# Tuning a nanobody against a GrpB family protein

The starting design was a 123-residue nanobody that sat with all three of its binding loops, the CDRs, against a GrpB family protein from Actinomycetes. Every structure and every verdict on binding here came from computation, not from experiment.

Target sequence: MTPDIPAWARERAEVRPHDPQWSVRARAERTHLADLLAPWLVDGVEHVGSTAVPGLAAKPVVDLMASVTDPDAVVTGAALAEAGWSYVPPELDGRPWRRFFVKPDASGQRRAAHLHVIQAGHPRWTDQLRFRDALRGDARLAREYEDLKRRLSANSGHDREAYTEGKTAFVARVLDAAPPGRS

Starting nanobody: EVQLVESGGGLVKPGGSLRLSCAASGRSLSRDVLAWFRQAPGKEREFVSAIEEYGDTLYADSVKGRFTISRDNAKNSLYLQMNSLRAEDTAVYYCAARYGDSNPTLESKYKYWGQGTLVTVSS

Residues are numbered sequentially along each chain, not by an antibody scheme. In the binder's CDR2, Tyr54 lay against target His122, Pro123, Arg124 and Asp127, while Asp56 met target Pro96, Trp97 and His122. CDR3 reached from target loop residues Gly94 and Arg95 to the helical surface around target Glu161, Glu165 and Thr168. From CDR1, Arg31 touched target Ala172 and formed a salt bridge with target Asp176.

Each trial altered the best variant so far, called the working design.

## CDR2, CDR3 and the target loop

Trial 1 combined E53W/P104D and was disfavored by the calculation. Binder Glu53 had made no steady contact, and binder Pro104 had rested on target Gly94. The variant could not be placed reliably on the target, so the contacts did not reveal whether the bulky tryptophan, the new aspartate or both were responsible.

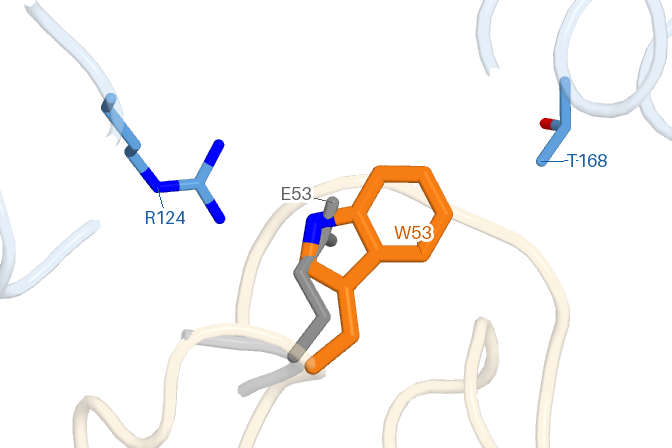
E53W near target Arg124 and Thr168, with the old side chain in gray, the new one in orange and target residues in blue. Each close-up shows one of several predicted models, with close polar atoms joined by dashes; only those that persist from model to model count as bonds in the text.

Trial 2 made the single change P104Y, which the calculation strongly favored. Where proline had only leaned on target Gly94, binder Tyr104 formed a backbone-to-backbone hydrogen bond with it and packed against target Arg95 and Pro96. Proline has no backbone NH to donate and restricts a loop's shape, so tyrosine may have helped both by freeing the backbone and by supplying a broad ring.

Nearby, binder Leu58 gained contact with target Pro96, and binder Asp101 gained packing and a hydrogen bond with target Trp97, although binder Asp56 stopped packing against target His122. P104Y entered the working design.

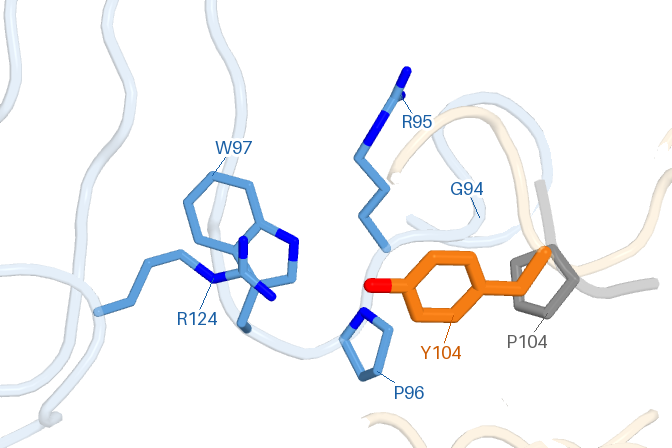
P104Y with target Gly94, Arg95, Pro96, Trp97 and Arg124.

In trial 3, D56E was disfavored. Like the aspartate, binder Glu56 lay against target Pro96 and Trp97 and hydrogen-bonded to His122, which it now packed against too. Binder Asn103 gained a hydrogen bond to the backbone of target Asp93, but binder Tyr104 lost contact with target Arg95. The longer side chain may have fitted less comfortably, though the contacts gave no clear cause.

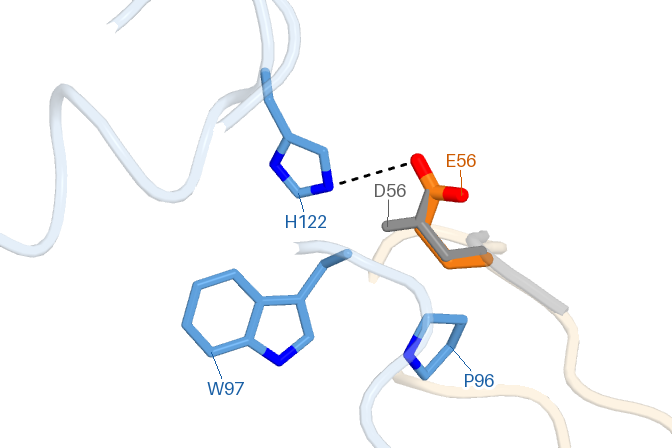
D56E beside target Pro96, Trp97 and His122.

Trial 4 paired Y54N/D101A, and the calculation strongly disfavored it. Binder Tyr54 had covered the target patch from His122 to Arg124 and hydrogen-bonded to Asp127. Binder Asp101 had made a backbone hydrogen bond to target Arg95, a hydrogen bond to Trp97 and a salt bridge with Arg124. With the ring and the charge both gone, no dependable pose emerged, and the cost could not be divided between them.

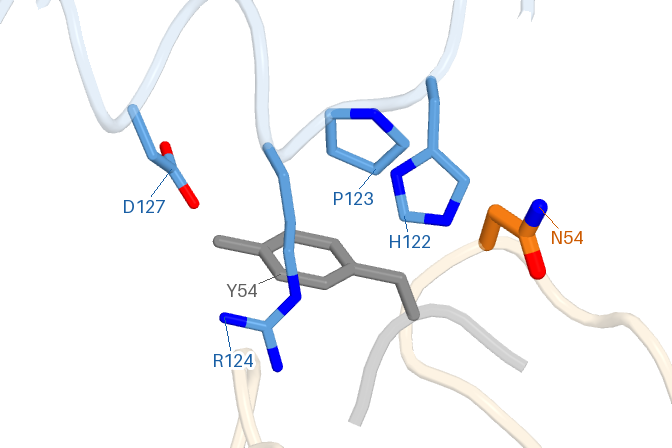
Y54N with target His122, Pro123, Arg124 and Asp127.

## Charge and bulk around the interface

The charge reversal K111D, in trial 5, was neither favored nor disfavored. Binder Lys111 had formed a salt bridge with target Glu165, whereas Asp111 paired with target Arg160. Target Arg95 lost its backbone hydrogen bond with binder Asp101 and its packing with binder Tyr104. Because this helical surface offered both charges, one salt bridge may have stood in for the other. The working design kept lysine.

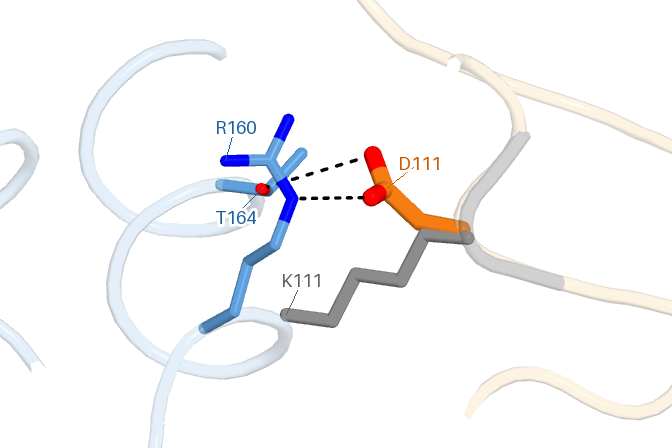
K111D near target Arg160 and Thr164, with the old binder laid onto the new pose.

Trial 6 introduced D56M/L58W, a pair that was strongly disfavored. Binder Met56 touched target Pro96, Trp97 and His122 but lacked the aspartate's hydrogen bond to the histidine. At binder position 58, tryptophan kept leucine's contact with target Pro96 and exchanged Gly94 for Pro90. Either the lost polar bond or the added bulk could have been the problem.

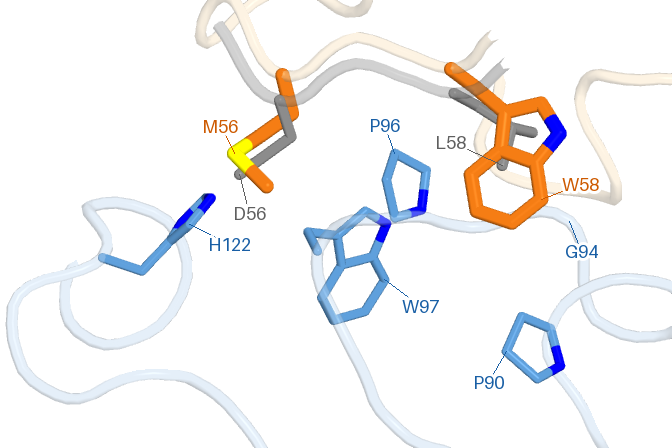
D56M/L58W among target Pro90, Gly94, Pro96, Trp97 and His122.

Y54N/Y104N followed in trial 7 and was strongly disfavored by the calculation. It removed the binder ring that lay on the target's Pro123 patch along with the one on target Arg95 and Pro96, and the variant found no trustworthy position. Small, polar asparagines probably could not replace that much packing surface, although neither change was tested alone.

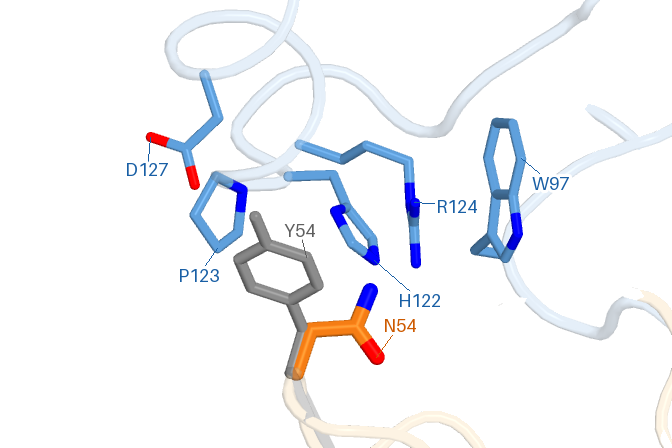
Y54N with target Trp97, His122, Pro123, Arg124 and Asp127, the variant laid onto the earlier design's pose.

## Polar contacts at target Leu92 and His122

In trial 8, the calculation strongly disfavored N103R. Binder Asn103 had hydrogen-bonded to the backbone of target Leu92 and touched Asp93. Arginine preserved both interactions and added packing against target Leu92, so the contacts did not explain the drop.

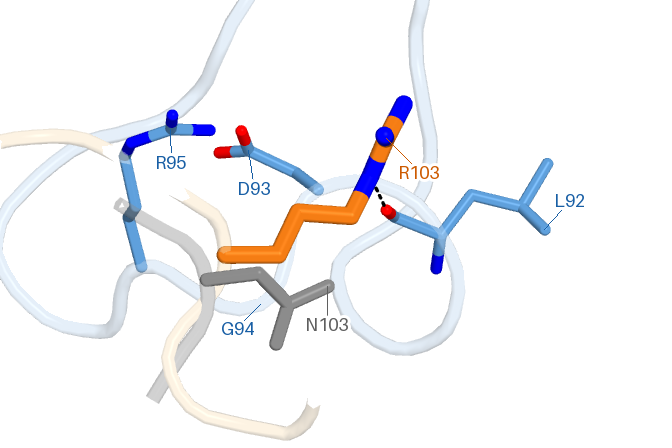
N103R beside target Leu92, Asp93, Gly94 and Arg95.

Trial 9 tried N103Y, which was also strongly disfavored. Binder Tyr103 kept the hydrogen bond to the target Leu92 backbone and lay against Leu92 and Asp93, but binder Asp101 lost its hold on target Trp97. Together with the arginine result, this suggested that a large residue here was hard for CDR3 to accommodate.

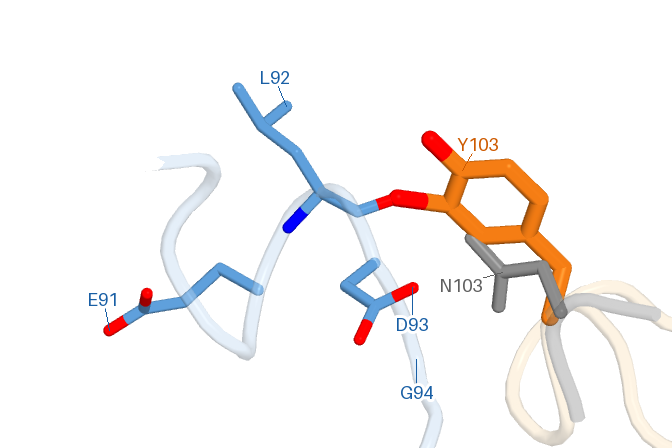
N103Y with target Glu91, Leu92, Asp93 and Gly94.

With D56N, trial 10 was disfavored. Binder Asn56 stayed against target Pro96 and Trp97 but lost the hydrogen bond to His122, and the pose shifted. Binder Tyr54 lost its packing with target Arg124 and its hydrogen bond to Asp127, and binder Arg31 lost its salt bridge with target Asp176. Binder Leu58 reached target Pro90, while target Glu91 gained a salt bridge with binder Lys64 but came close to the like charge of binder Asp61. Since asparagine is nearly the size of aspartate, the carboxylate itself seemed to matter.

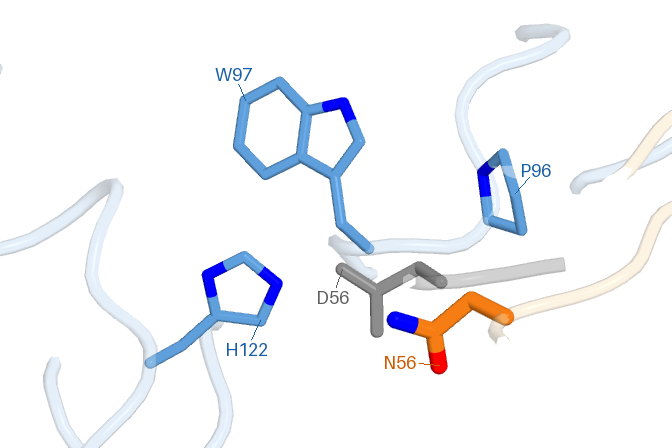
D56N next to target Pro96, Trp97 and His122.

Trial 11 made the opposite exchange at another site, N103D, and the calculation disfavored it. Binder Asp103 only grazed the target stretch from Leu92 to Arg95, and the hydrogen bond to the Leu92 backbone was gone. Asparagine can donate a hydrogen bond to a backbone carbonyl and aspartate cannot, which plausibly explained the difference.

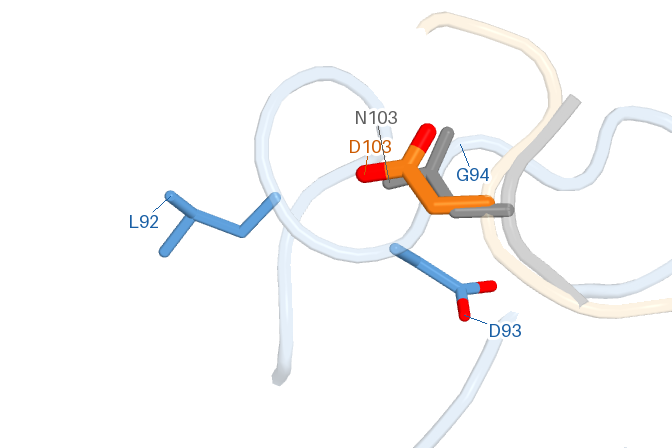
N103D near target Leu92, Asp93 and Gly94.

## CDR3 from the target helix to the loop

Trial 12 brought in Y99A/K111T, and this pair was favored. Binder Ala99 still touched target Thr168, as the tyrosine had. Binder Thr111 gave up lysine's salt bridge with target Glu165 and merely brushed Glu161 and Glu165. Meanwhile, binder Arg27 took over the pairing with target Glu165, and the backbone of binder Gly100 hydrogen-bonded to target Thr168. Smaller side chains may have let the loops settle against the helix, but neither change could be credited alone. Both were carried forward.

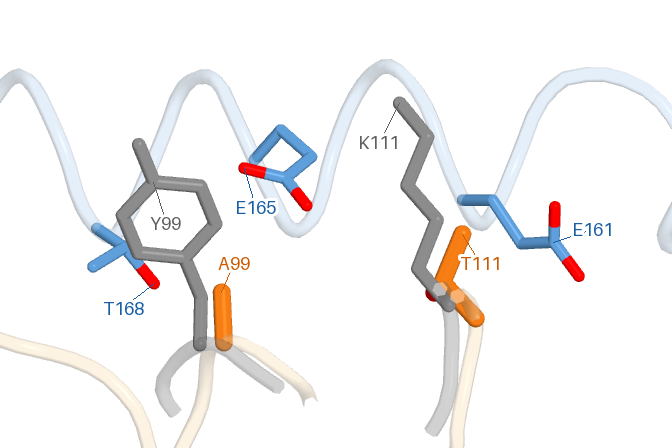
Y99A/K111T with target Glu161, Glu165 and Thr168.

N103Y returned in trial 13, on the updated working design, and was again strongly disfavored. Binder Asn103 had still been hydrogen-bonded to the target Leu92 backbone, whereas the tyrosine variant had no reliable pose. The changes on the helix side had evidently not made a ring acceptable here.

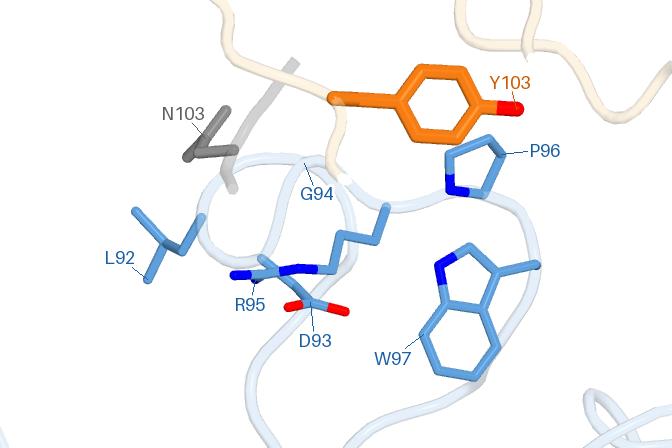
N103Y along target Leu92 to Trp97, the variant laid onto the earlier design's pose.

Trial 14, L34M/S102G, left the calculation essentially indifferent. Binder position 34 made no steady target contact as either residue, and position 102 only skimmed the target loop. Binder Asp101 traded its backbone hydrogen bond to target Arg95 for a salt bridge, binder Tyr104 lost contact with that arginine, and binder Tyr112 gained contact with target Glu165. These shifts may have cancelled out, and neither change was kept.

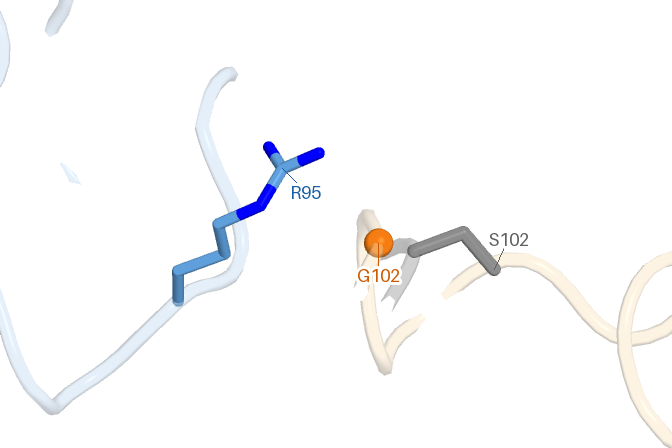
S102G beside target Arg95.

## Around target Arg124 and Glu165

In trial 15, D101W was disfavored. Binder Trp101 retained the backbone hydrogen bond to target Arg95 and packed against Arg124 and Val171, but gave up the aspartate's salt bridge with Arg124 and its contacts with Trp97. Binder Tyr104 gained a hydrogen bond to target Arg124 while leaving Arg95, and binder Arg31 came off target Ala172. The new packing apparently did not repay the loss of an acid beside the target's arginines.

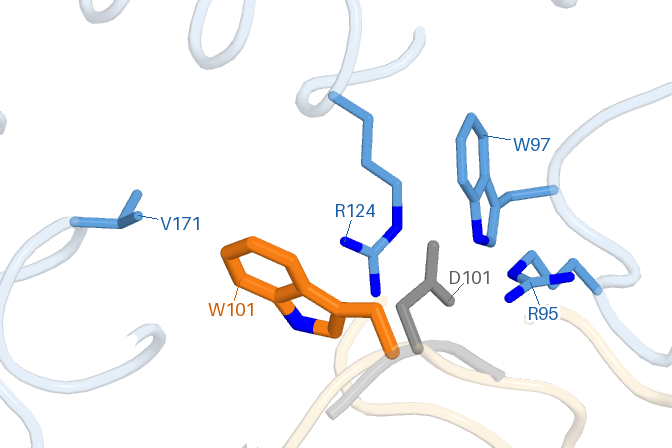
D101W among target Arg95, Trp97, Arg124 and Val171.

Trial 16 shortened a CDR2 side chain with E52D, a change the calculation favored. Both binder Glu52 and Asp52 formed a salt bridge with target Arg124. Binder Ala99 gained contact with target Glu165, while binder Asp101 parted from target Trp97 and binder Tyr104 from target Arg95. The shorter acid may have held the same bridge with less flexibility to lose, though the contacts alone did not account for the gain. Asp52 joined the working design.

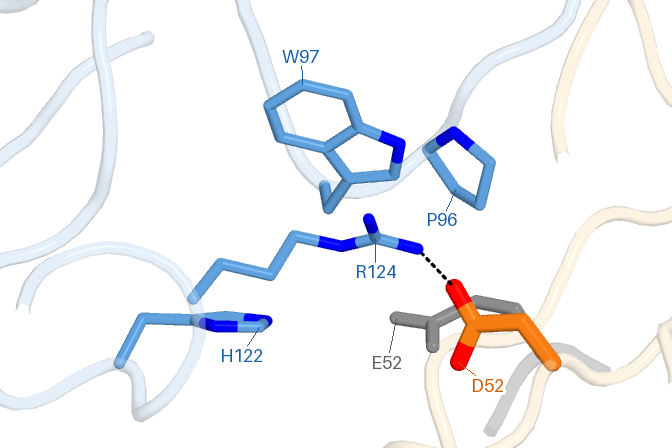
E52D with target Pro96, Trp97, His122 and Arg124.

At the same position, trial 17's D52I was disfavored. Binder Ile52 packed against target Trp97 but could not pair with Arg124. Elsewhere, binder Asp101 gained a salt bridge with target Arg95, and binder Asn103 and Tyr104 gained packing against target Asp93 and Arg95, respectively. The lost charge pair seemed to be worth more than these additions.

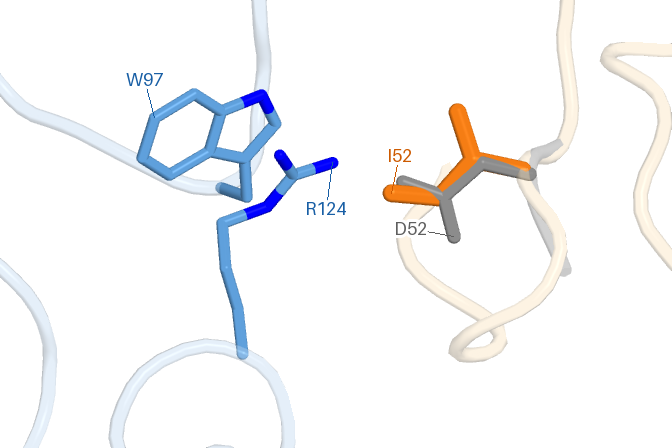
D52I near target Trp97 and Arg124.

Trial 18 tested Y112H, and the calculation showed no real preference. Either ring at binder position 112 made only glancing contact with target Glu165, consistent with a peripheral role. Binder Arg27 lost its salt bridge with that glutamate at no evident net cost. The working design kept tyrosine.

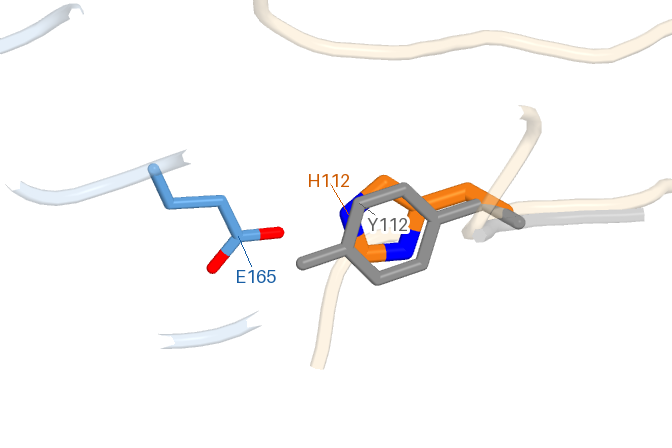
Y112H beside target Glu165.

## The whole interface

The best design overall was the one from trial 16, carrying E52D/Y99A/P104Y/K111T. The calculation strongly favored it over the start, and its interface was predicted with confidence.

Final nanobody: EVQLVESGGGLVKPGGSLRLSCAASGRSLSRDVLAWFRQAPGKEREFVSAIDEYGDTLYADSVKGRFTISRDNAKNSLYLQMNSLRAEDTAVYYCAARAGDSNYTLESKYTYWGQGTLVTVSS

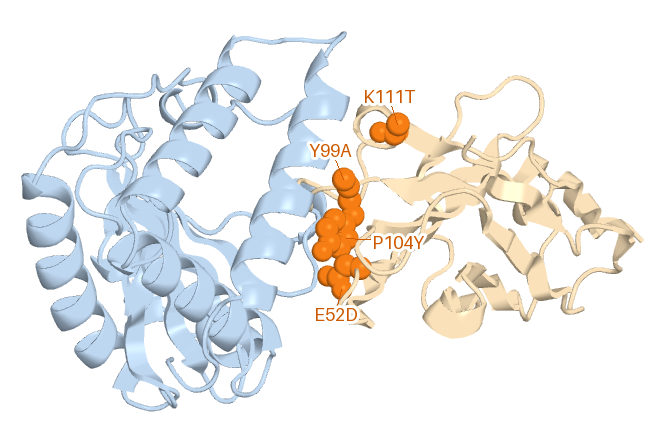
The whole final complex, with the target in pale blue, the binder in pale orange and the side chains that differ from the start as orange spheres.

For this target, the predictions favored short acids at binder positions 52, 56 and 101. Asp52 and Asp101 paired with target Arg124, and Asp56 hydrogen-bonded to target His122. Glutamate did less well at 52 and 56, and every variant that removed one of these charges was disfavored.

Along the target's Leu92 to Pro96 stretch, they favored binder Tyr104, which bonded to the target Gly94 backbone and covered Pro96, and binder Asn103, a compact hydrogen-bond donor for the target Leu92 backbone. Binder Tyr54 and Leu58 supplied further packing, though their replacements were only tested alongside other changes. Facing the target helix around Glu165 and Thr168, small residues at binder positions 99 and 111 were favored as a pair, while positions 34, 102 and 112 tolerated the changes tried.

The predictions argued against bulk or charge at binder position 103, against variants that stripped the rings from Tyr54 and Tyr104, and against trading a well-placed acid for hydrophobic surface.